# Fitting a Nanobody to a Phospholipase A2 Inhibitor Subunit: A Design Review

The target was the phospholipase A2 inhibitor subunit gamma B-like protein from Podarcis, possibly a single domain of it. The starting binder was a nanobody of 115 residues. Numbers run sequentially along each chain as shown, not by an antibody scheme.

Target sequence: MPVPLGLLLFSVLLTPGDSLECETCLGLDSNCNGTMERCSTHEDTCSVAFVEATVAEVTSQEIRKGCLSTHACGLAPFYLNLGKMFIARGKAVCCEGNDCASVSPQVPPINNTANGKKCPACLSLMGPCSSELAECTGAEDYCLDGILKSAPGWSDFIIRGCTTKSYCAILEKKIGPANIFGSVVGKCEPADKAPPSL

Starting binder sequence: QVQLQESGGGLVQPGGSLRLSCAASGSKVHNFPVGWYRQPPGKQREWVATIMFFGLTLYADSVKGRFAISRDNAKNTVYLQMNDLKPEDTAVYYCNARDPFSSSWGQGTQVTVSS

In silico complex, binder last:
Amino acid sequence: MPVPLGLLLFSVLLTPGDSLECETCLGLDSNCNGTMERCSTHEDTCSVAFVEATVAEVTSQEIRKGCLSTHACGLAPFYLNLGKMFIARGKAVCCEGNDCASVSPQVPPINNTANGKKCPACLSLMGPCSSELAECTGAEDYCLDGILKSAPGWSDFIIRGCTTKSYCAILEKKIGPANIFGSVVGKCEPADKAPPSL
Amino acid sequence: QVQLQESGGGLVQPGGSLRLSCAASGSKVHNFPVGWYRQPPGKQREWVATIMFFGLTLYADSVKGRFAISRDNAKNTVYLQMNDLKPEDTAVYYCNARDPFSSSWGQGTQVTVSS
Repeated sequence: MPVPLGLLLFSVLLTPGDSLECETCLGLDSNCNGTMERCSTHEDTCSVAFVEATVAEVTSQEIRKGCLSTHACGLAPFYLNLGKMFIARGKAVCCEGNDCASVSPQVPPINNTANGKKCPACLSLMGPCSSELAECTGAEDYCLDGILKSAPGWSDFIIRGCTTKSYCAILEKKIGPANIFGSVVGKCEPADKAPPSL
Repeated sequence: QVQLQESGGGLVQPGGSLRLSCAASGSKVHNFPVGWYRQPPGKQREWVATIMFFGLTLYADSVKGRFAISRDNAKNTVYLQMNDLKPEDTAVYYCNARDPFSSSWGQGTQVTVSS
């Protein structure tokens, strides 16, 4: 069905129920190409995200494209430290149409300087978590207590560690599947208020 | 909706190897954890291995060092390489891709390790 030209001219008037479509893909290097996919009702922009993760001393980088909420645009880079096994950093940048093809999000290097805060650390299916504490670094001022949802009927993965205010904002705004780490749900609290142990 | 298809099961002698495949269609596997599960005869389904974002892999203690999970994003497929198979590895193996818009399970593939 051809879309009337008047609908394009009425984009300022915002038609209820319309769904944005964004290119969606994951690449293991500098870019990716994907298909256009329909965004959820809470996702009103497209994005390009850079994420770098170190897993058991092996570092990898990913570029992700997809839908995002404008509430997540302009957030500072996030840092996530789940203890010895997993450290990550990333940023998403919002974009429209063809502009997404040329976007390259910039994330400062990890600041490894300990900031004096500690959080319980865990990355585990079915628990129990050890007594490990993650030593927070740089701007990691919050403790994450979260769940990465598993298959139906099975225990979820417990994830706990140090993170930044920007990551907590993503979680608290409940931006649906726009969470860069998949289906993480949870909460943060300031690391100064977290118990120093057990 | 995601559709999952397991393959690669069969009969193998103890100490042998098999490679299972979980081919997905209708959705992409790279944005969510994808895991293998198994149901031994007469027992409840149990977790085996999961591949998460950035290639992070987690394993049940009973398979660590013998099984390896991997993902090929271009083929939209997750693999389970099973080495040094033992009779207790006999089970129907299932995969699951956690897409928030899907709750699909695969059909399962039978692995039998004869003693």

All structures and binding effects described here were computed; none was measured.

The starting nanobody was modelled with all three CDRs on the target. In CDR2, the binder's F54 sat among the target's V51, A53, E62, F86 and F181, while its neighbour F53 touched F86 and F181. M52 and P33 met the target's L148, and T50 and L58 met F157. In CDR1, N31 hydrogen-bonded to the target's R64. In CDR3, the side chain of R98 hydrogen-bonded to the backbone of the target's K149 and S150. The binder's framework residues Y37, R45 and W105 rested against W154. This was the first incumbent, the design each candidate had to beat.

## 1. P100V/F101L

This candidate made two neighbouring changes in CDR3, P100V and F101L. The predicted effect was negative, and the incumbent stayed. P100 had only grazed the target's S183, while F101 had packed against P177. No reliable bound model came out for the pair, so the new contacts are unknown. Leucine lacks phenylalanine's aromatic ring, which may have weakened the P177 contact, but the two changes cannot be separated.

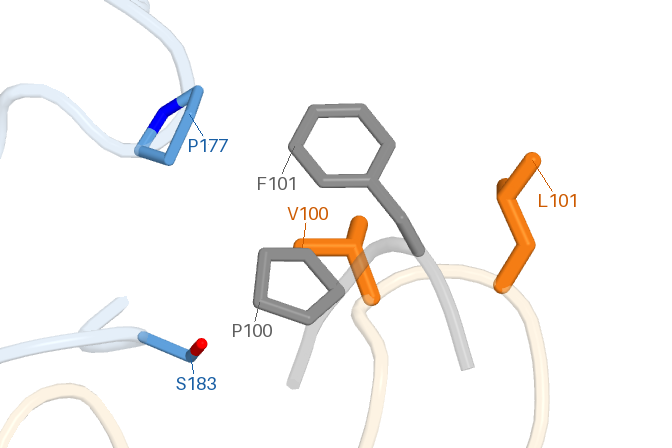
P100V and F101L laid onto the earlier design's pose, with the old side chains gray, the new ones orange and the target's P177 and S183 blue. Here and below, any dashes link polar atoms that lie close in one sampled model; the text follows the consensus of the predictions, so the two can differ.

## 2. F53R/L58A/R98K

Here F53R and L58A altered CDR2, and R98K altered CDR3. Again the predicted effect was negative, leaving the incumbent in place. F53 had packed on the target's F86 and F181, L58 on F157, and R98 had bonded to the backbone of K149 and S150. The candidate's own contacts could not be modelled with confidence. A positive charge at 53 was probably a poor match for two phenylalanines, though the share of each change is unknown.

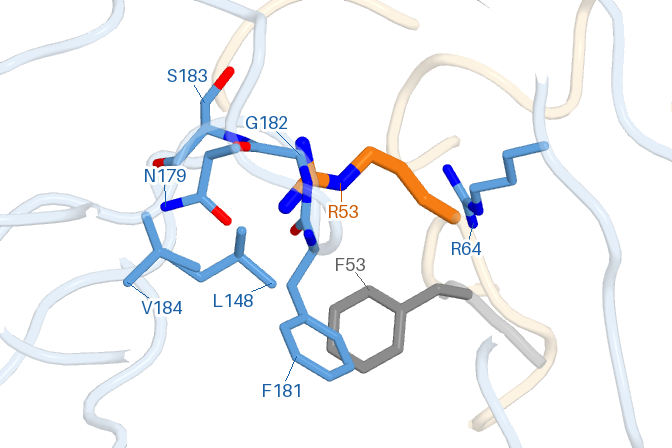
F53R laid onto the earlier design's pose, with the target's R64, L148, N179, F181, G182, S183 and V184.

## 3. N96E/P100A

Both changes, N96E and P100A, fell in CDR3. The incumbent was kept, because the predicted effect was negative. N96 had packed on the target's A151, and P100 had made only slight contact with S183. The bound arrangement was too uncertain to show what replaced them. A151 offers no partner for a negative charge, which may have counted against E96, but P100A could also have contributed.

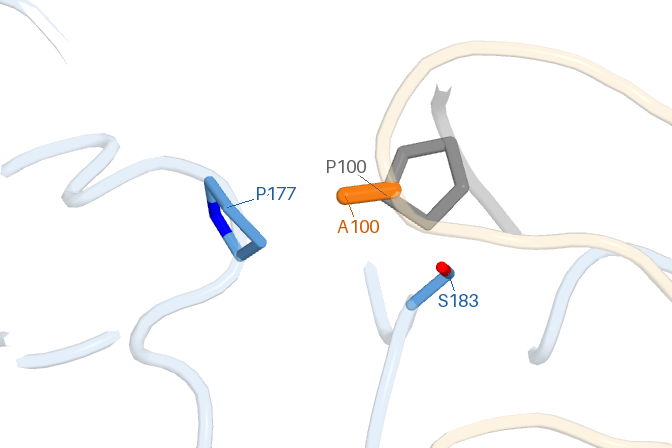
P100A laid onto the earlier design's pose, with the target's P177 and S183.

## 4. K28N/P33F/F53V

This candidate combined K28N and P33F in CDR1 with F53V in CDR2. Its predicted effect was negative, so the incumbent was not replaced. K28 had lightly touched the target's T24, T35 and E37, P33 had packed on L148, and F53 had covered F86 and F181. No dependable contacts were available for the new side chains. Valine is smaller than phenylalanine and probably covered less of that greasy surface, but the other two changes may matter as much.

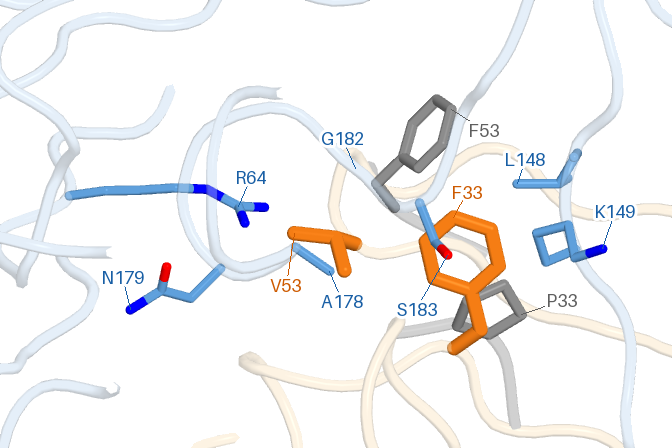
F53V and P33F, with the target's R64, L148, K149, A178, N179, G182 and S183.

## 5. N31A

The only change was N31A in CDR1. On its own, it had a negative predicted effect, and the incumbent remained. N31 had hydrogen-bonded to the target's R64. Alanine's side chain cannot make such a bond, so its loss is the likely reason, although the candidate's bound pose was itself unclear.

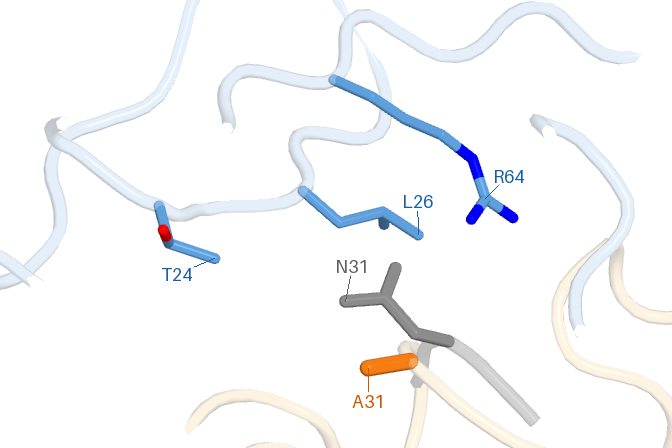
N31A laid onto the earlier design's pose, with the target's T24, L26 and R64.

## 6. F32S/F54M/N96I

One change was made in each CDR: F32S, F54M and N96I. The predicted effect was negative, and the incumbent carried on. F32 had only brushed the target's S183 and N96 had packed on A151, whereas F54 had touched V51, A53, E62, F86 and F181. What the new residues touched could not be settled. Methionine has no aromatic ring to set against F86, a possible reason, but the result belongs to all three changes together.

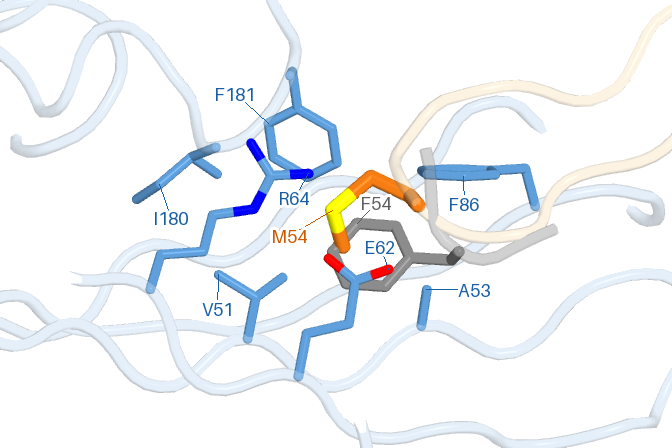
F54M, with the target's V51, A53, E62, R64, F86, I180 and F181.

## 7. R98Y

A single CDR3 change, R98Y, replaced a charged side chain with an aromatic one. The predicted effect was positive, and this candidate became the incumbent. R98 had packed on the target's K149 and S150 and bonded to their backbone. Y98 kept the packing and added L148 and F157, while its own backbone hydrogen-bonded to S183. The aromatic ring probably suited L148 and F157 better than a charge did.

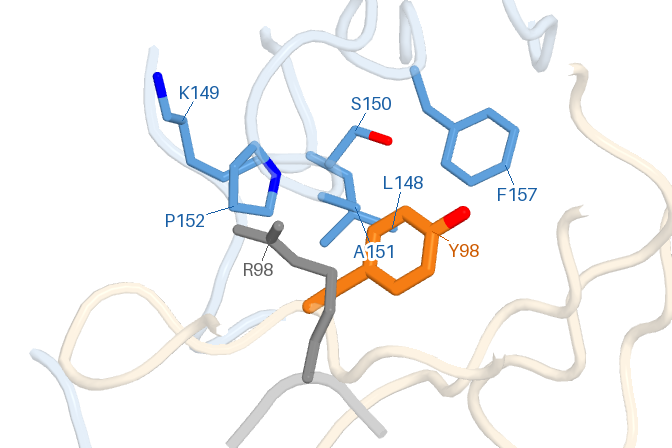
R98Y, with the target's L148, K149, S150, A151, P152 and F157.

## 8. F54Y/Y98N/S103I

Built on the Y98 design, this candidate carried F54Y in CDR2 with Y98N and S103I in CDR3. The predicted effect was strongly negative, and the incumbent held. F54 had packed on the target's V51, A53, E62, F86 and I180, Y98 on L148, K149, S150 and F157, and S103 had grazed A151. No firm pose emerged. Asparagine is small and polar, so it probably gave up Y98's aromatic packing, but the blame cannot be divided.

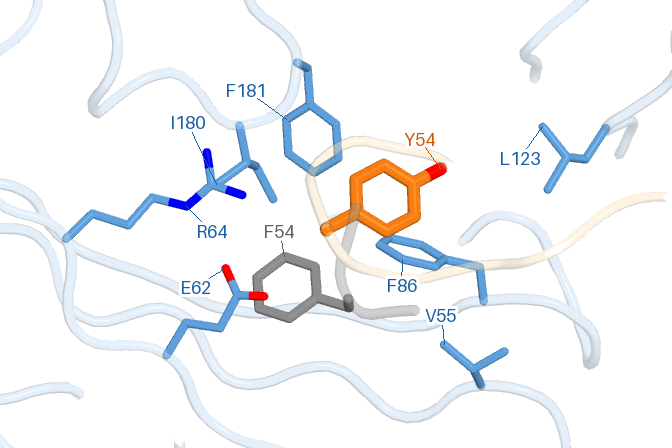
F54Y laid onto the earlier design's pose, with the target's V55, E62, R64, F86, L123, I180 and F181.

## 9. T50Y/L58F/F101Y

Two CDR2 changes, T50Y and L58F, came with F101Y in CDR3. Together they had a positive predicted effect, and all three were carried forward. T50 had packed only on the target's F157; Y50 added S150 and a side-chain hydrogen bond to the backbone of K149. F58 stayed on F157 but dropped L58's contact with L123. F101 had held nothing steadily, whereas Y101 packed on H42. Y98 lost L148 and F157 but gained a backbone-to-backbone bond with S150. The added aromatic surface probably helped, with no single change earning the credit.

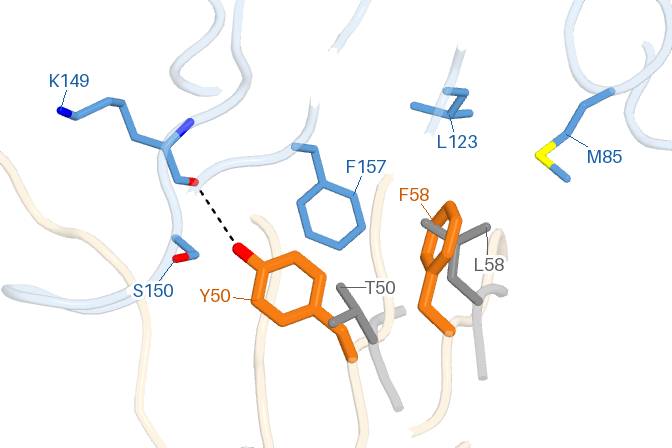
T50Y and L58F, with the target's M85, L123, K149, S150 and F157.

## 10. F58M/Y101I

This candidate changed two of the newly placed aromatics, F58M in CDR2 and Y101I in CDR3. The predicted effect was strongly negative, so the incumbent kept both aromatics. F58 had packed on the target's F157 and Y101 on H42. The replacements had no trustworthy modelled contacts. Both changes removed an aromatic ring, a plausible common reason, though either could have dominated.

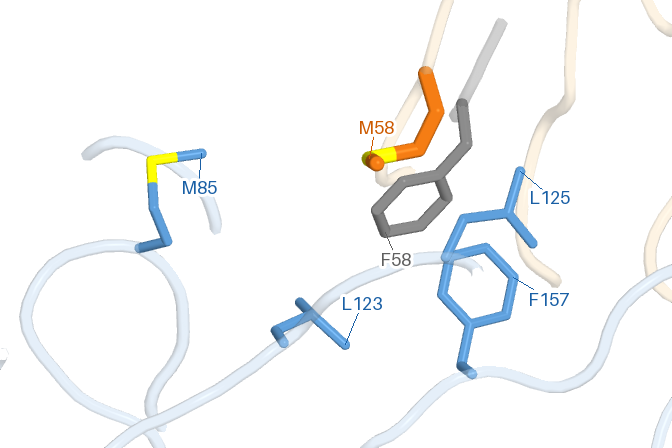
F58M, with the target's M85, L123, L125 and F157.

## 11. N31E/P100I

N31E in CDR1 was paired with P100I in CDR3. A strongly negative predicted effect left the incumbent unchanged. By this stage N31 only skimmed the target's R64 and G182, and P100 had no steady contact. A negative charge near R64 might have looked attractive, yet the candidate gave no convincing pose. The contacts do not explain the size of the drop.

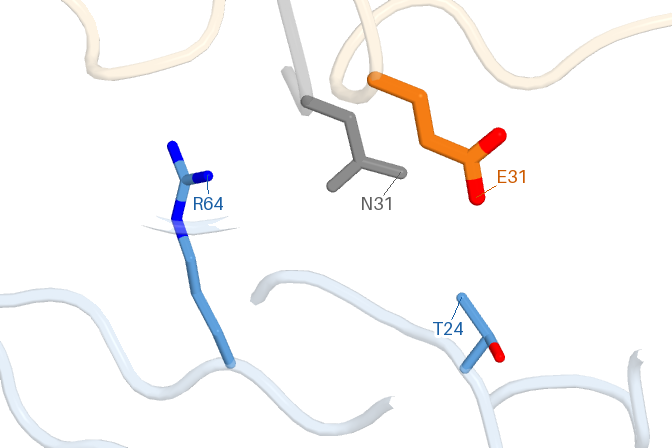
N31E, with the target's T24 and R64.

## 12. N31V/F54Y/Y98R

Each CDR received one change: N31V, F54Y and Y98R. The predicted effect was strongly negative, and the incumbent survived. V31 packed on the target's L26, and Y54 hydrogen-bonded to E62 but lost V51. R98 bonded to S150 but no longer packed on K149 or S183. The whole pose also shifted, costing Y37's contact with A151 and W47's with W154. The new bonds apparently did not make up for the lost packing.

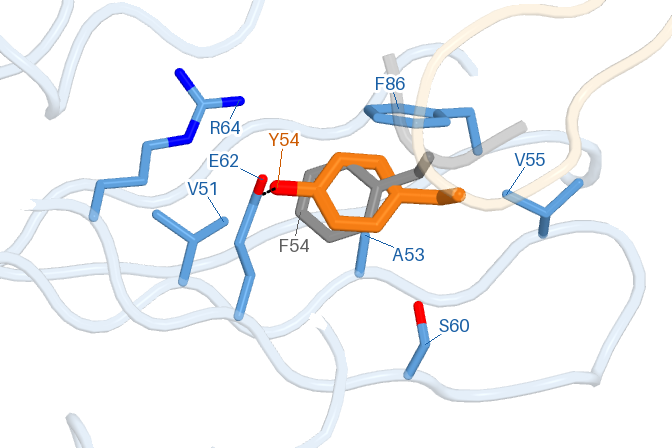
F54Y, with the target's V51, A53, V55, S60, E62, R64 and F86.

## 13. N31W/F53W/A97T

N31W in CDR1, F53W in CDR2 and A97T in CDR3 all introduced larger side chains. Their joint predicted effect was strongly negative, and the incumbent was retained. N31 had lightly touched the target's R64 and G182, F53 had packed on F86 and F181, and A97 had skirted S150, A151 and P152. No clear bound model was obtained. The extra bulk may not have fitted, but which position suffered is unknown.

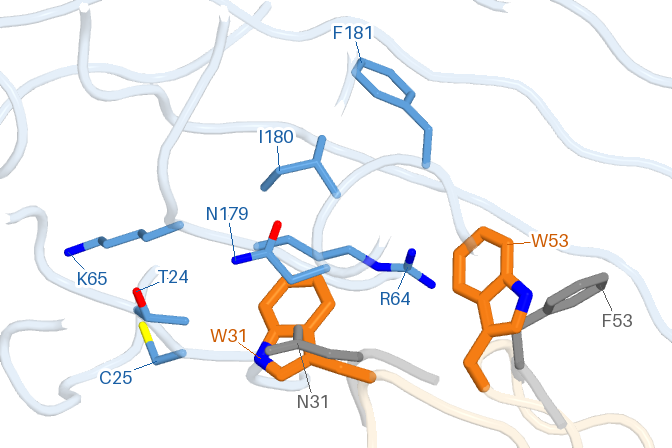
F53W and N31W, with the target's T24, C25, R64, K65, N179, I180 and F181.

## 14. M52I/P100S

M52I altered CDR2 and P100S altered CDR3. The predicted effect was positive, making this the new incumbent. I52 kept M52's packing on the target's L148 and F157. S100 hydrogen-bonded to S183, where P100 had held nothing steady. P33 also reached F157 and Y98 reached P152, although Y98's backbone bond with S150 was lost. The new polar bond at S100 is a likely contributor, but M52I was not tested apart from it.

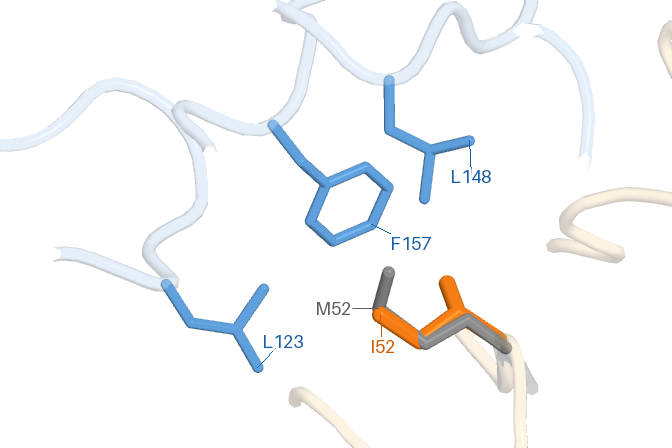
M52I, with the target's L123, L148 and F157.

## 15. H30Y/F54W/L56I

H30Y in CDR1 joined F54W and L56I in CDR2. The predicted effect was positive, and the trio entered the incumbent. Y30 still packed on the target's L26, and I56 still covered V55, F86 and L123. W54 kept V51, A53, E62 and F86 and added V55. N31, although unchanged, regained its hydrogen bond to R64. Tryptophan's larger aromatic surface may have helped, but the three changes were not separated.

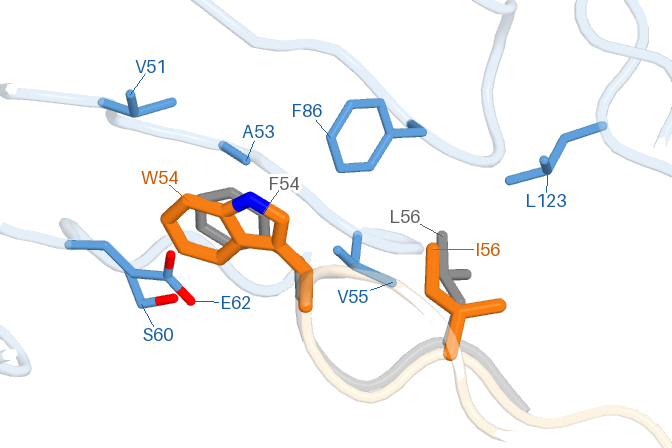
F54W and L56I, with the target's V51, A53, V55, S60, E62, F86 and L123.

## 16. N31A/F32Y/W54F

N31A and F32Y altered CDR1, while W54F restored the earlier CDR2 residue. The predicted effect was neutral, about level with the incumbent, which was kept. A31 lost the bond to the target's R64, and F54 exchanged V55 for F181. In return, Y32 packed on P177 and the side chain of Y30 bonded to the backbone of C25. These gains may have offset the losses.

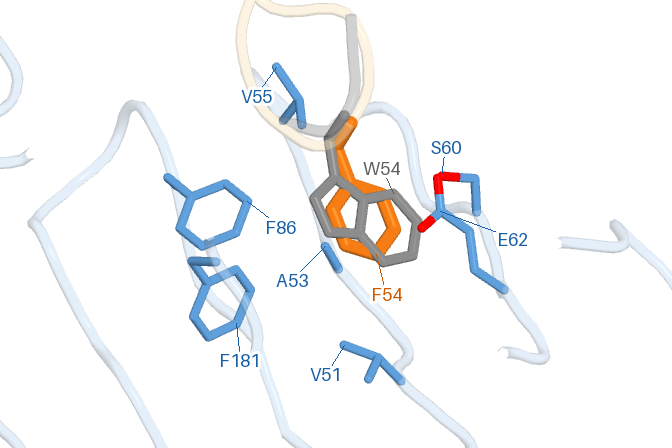
W54F, with the target's V51, A53, V55, S60, E62, F86 and F181.

## 17. P33D/F58L/Y101K

The changes were P33D in CDR1, F58L in CDR2 and Y101K in CDR3. The predicted effect was strongly negative, and the incumbent stood. P33 had packed on the target's L148 and F157, F58 on S124, L125 and F157, and Y101 on H42. The new contacts could not be resolved. A negative charge facing L148 and F157 was probably unfavourable, though the other two changes also removed aromatics.

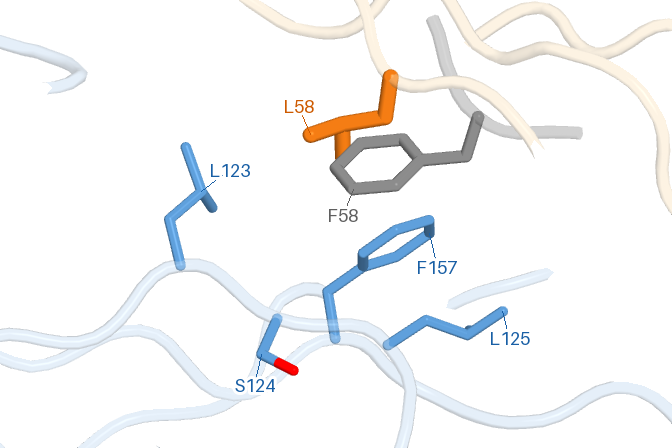
F58L, with the target's L123, S124, L125 and F157.

## 18. P33N/I52V/Y98F

This candidate joined P33N in CDR1, I52V in CDR2 and Y98F in CDR3. The predicted effect was strongly negative, so it was not adopted. N33 barely reached the target's L148 and S183, having lost P33's packing on L148 and F157. V52 kept both of those contacts, while F98 held K149 and S150 but lost P152. K28's salt bridge with E37 also disappeared. Polar N33 probably suited the greasy patch less well, but the changes were not isolated.

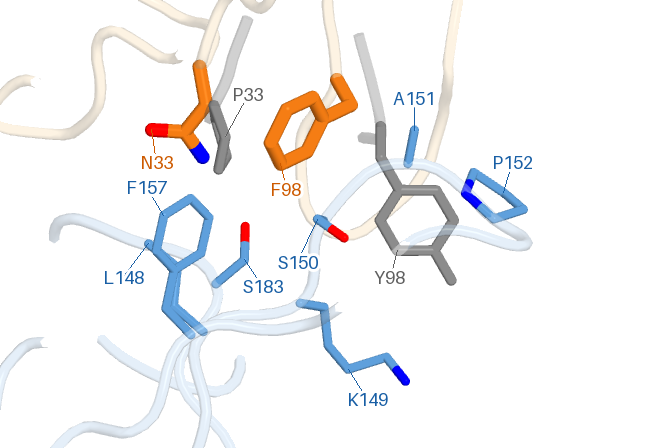
Y98F and P33N, with the target's L148, K149, S150, A151, P152, F157 and S183.

## The overall best

The overall best was the incumbent set by H30Y/F54W/L56I, which also carried R98Y, T50Y/L58F/F101Y and M52I/P100S. Its predicted improvement over the starting design was large, and its modelled interface was confident. Whether it binds in reality is unknown.

Final binder sequence: QVQLQESGGGLVQPGGSLRLSCAASGSKVYNFPVGWYRQPPGKQREWVAYIIFWGITFYADSVKGRFAISRDNAKNTVYLQMNDLKPEDTAVYYCNAYDSYSSSWGQGTQVTVSS

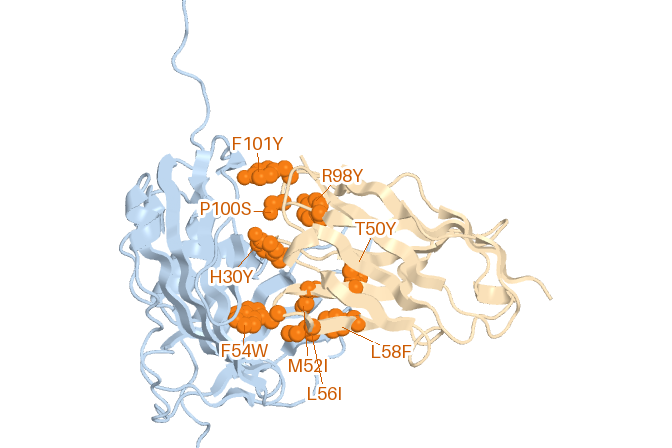
The whole final complex, with the target pale blue, the binder pale orange and the side chains that differ from the start shown as orange spheres.

## What this target wants from a binder

The predictions favored a broad hydrophobic CDR2. At 54, a large aromatic suited the target's V51, A53, V55 and F86: W and F ranked about level in mixed company, while candidates with Y or M fell behind. At 53, F served F86 and F181, and every candidate with R, V or W there did worse. I52 and I56 kept greasy contacts, and F58 was favored over L, M or A, always alongside other changes.

At 98, Y had the clearest support, since R98Y was tested alone. Candidates carrying K, N, R or F there lost ground, but never through that change alone. Y50 and Y101 arrived together, adding contacts with S150 and H42.

In CDR1, the predictions favored compact, nonpolar P33 against L148 and F157, and N31 for its bond to R64. N31A hurt when alone, yet was tolerated once other contacts changed. At 100, S could bond to S183, whereas candidates with V, A or I did worse.

The predictions advise against placing charge on the L148, F157, F86 and F181 surface, or trading well-packed aromatics for small or flexible side chains. Because most changes were tested in groups, these preferences are best rechecked one at a time.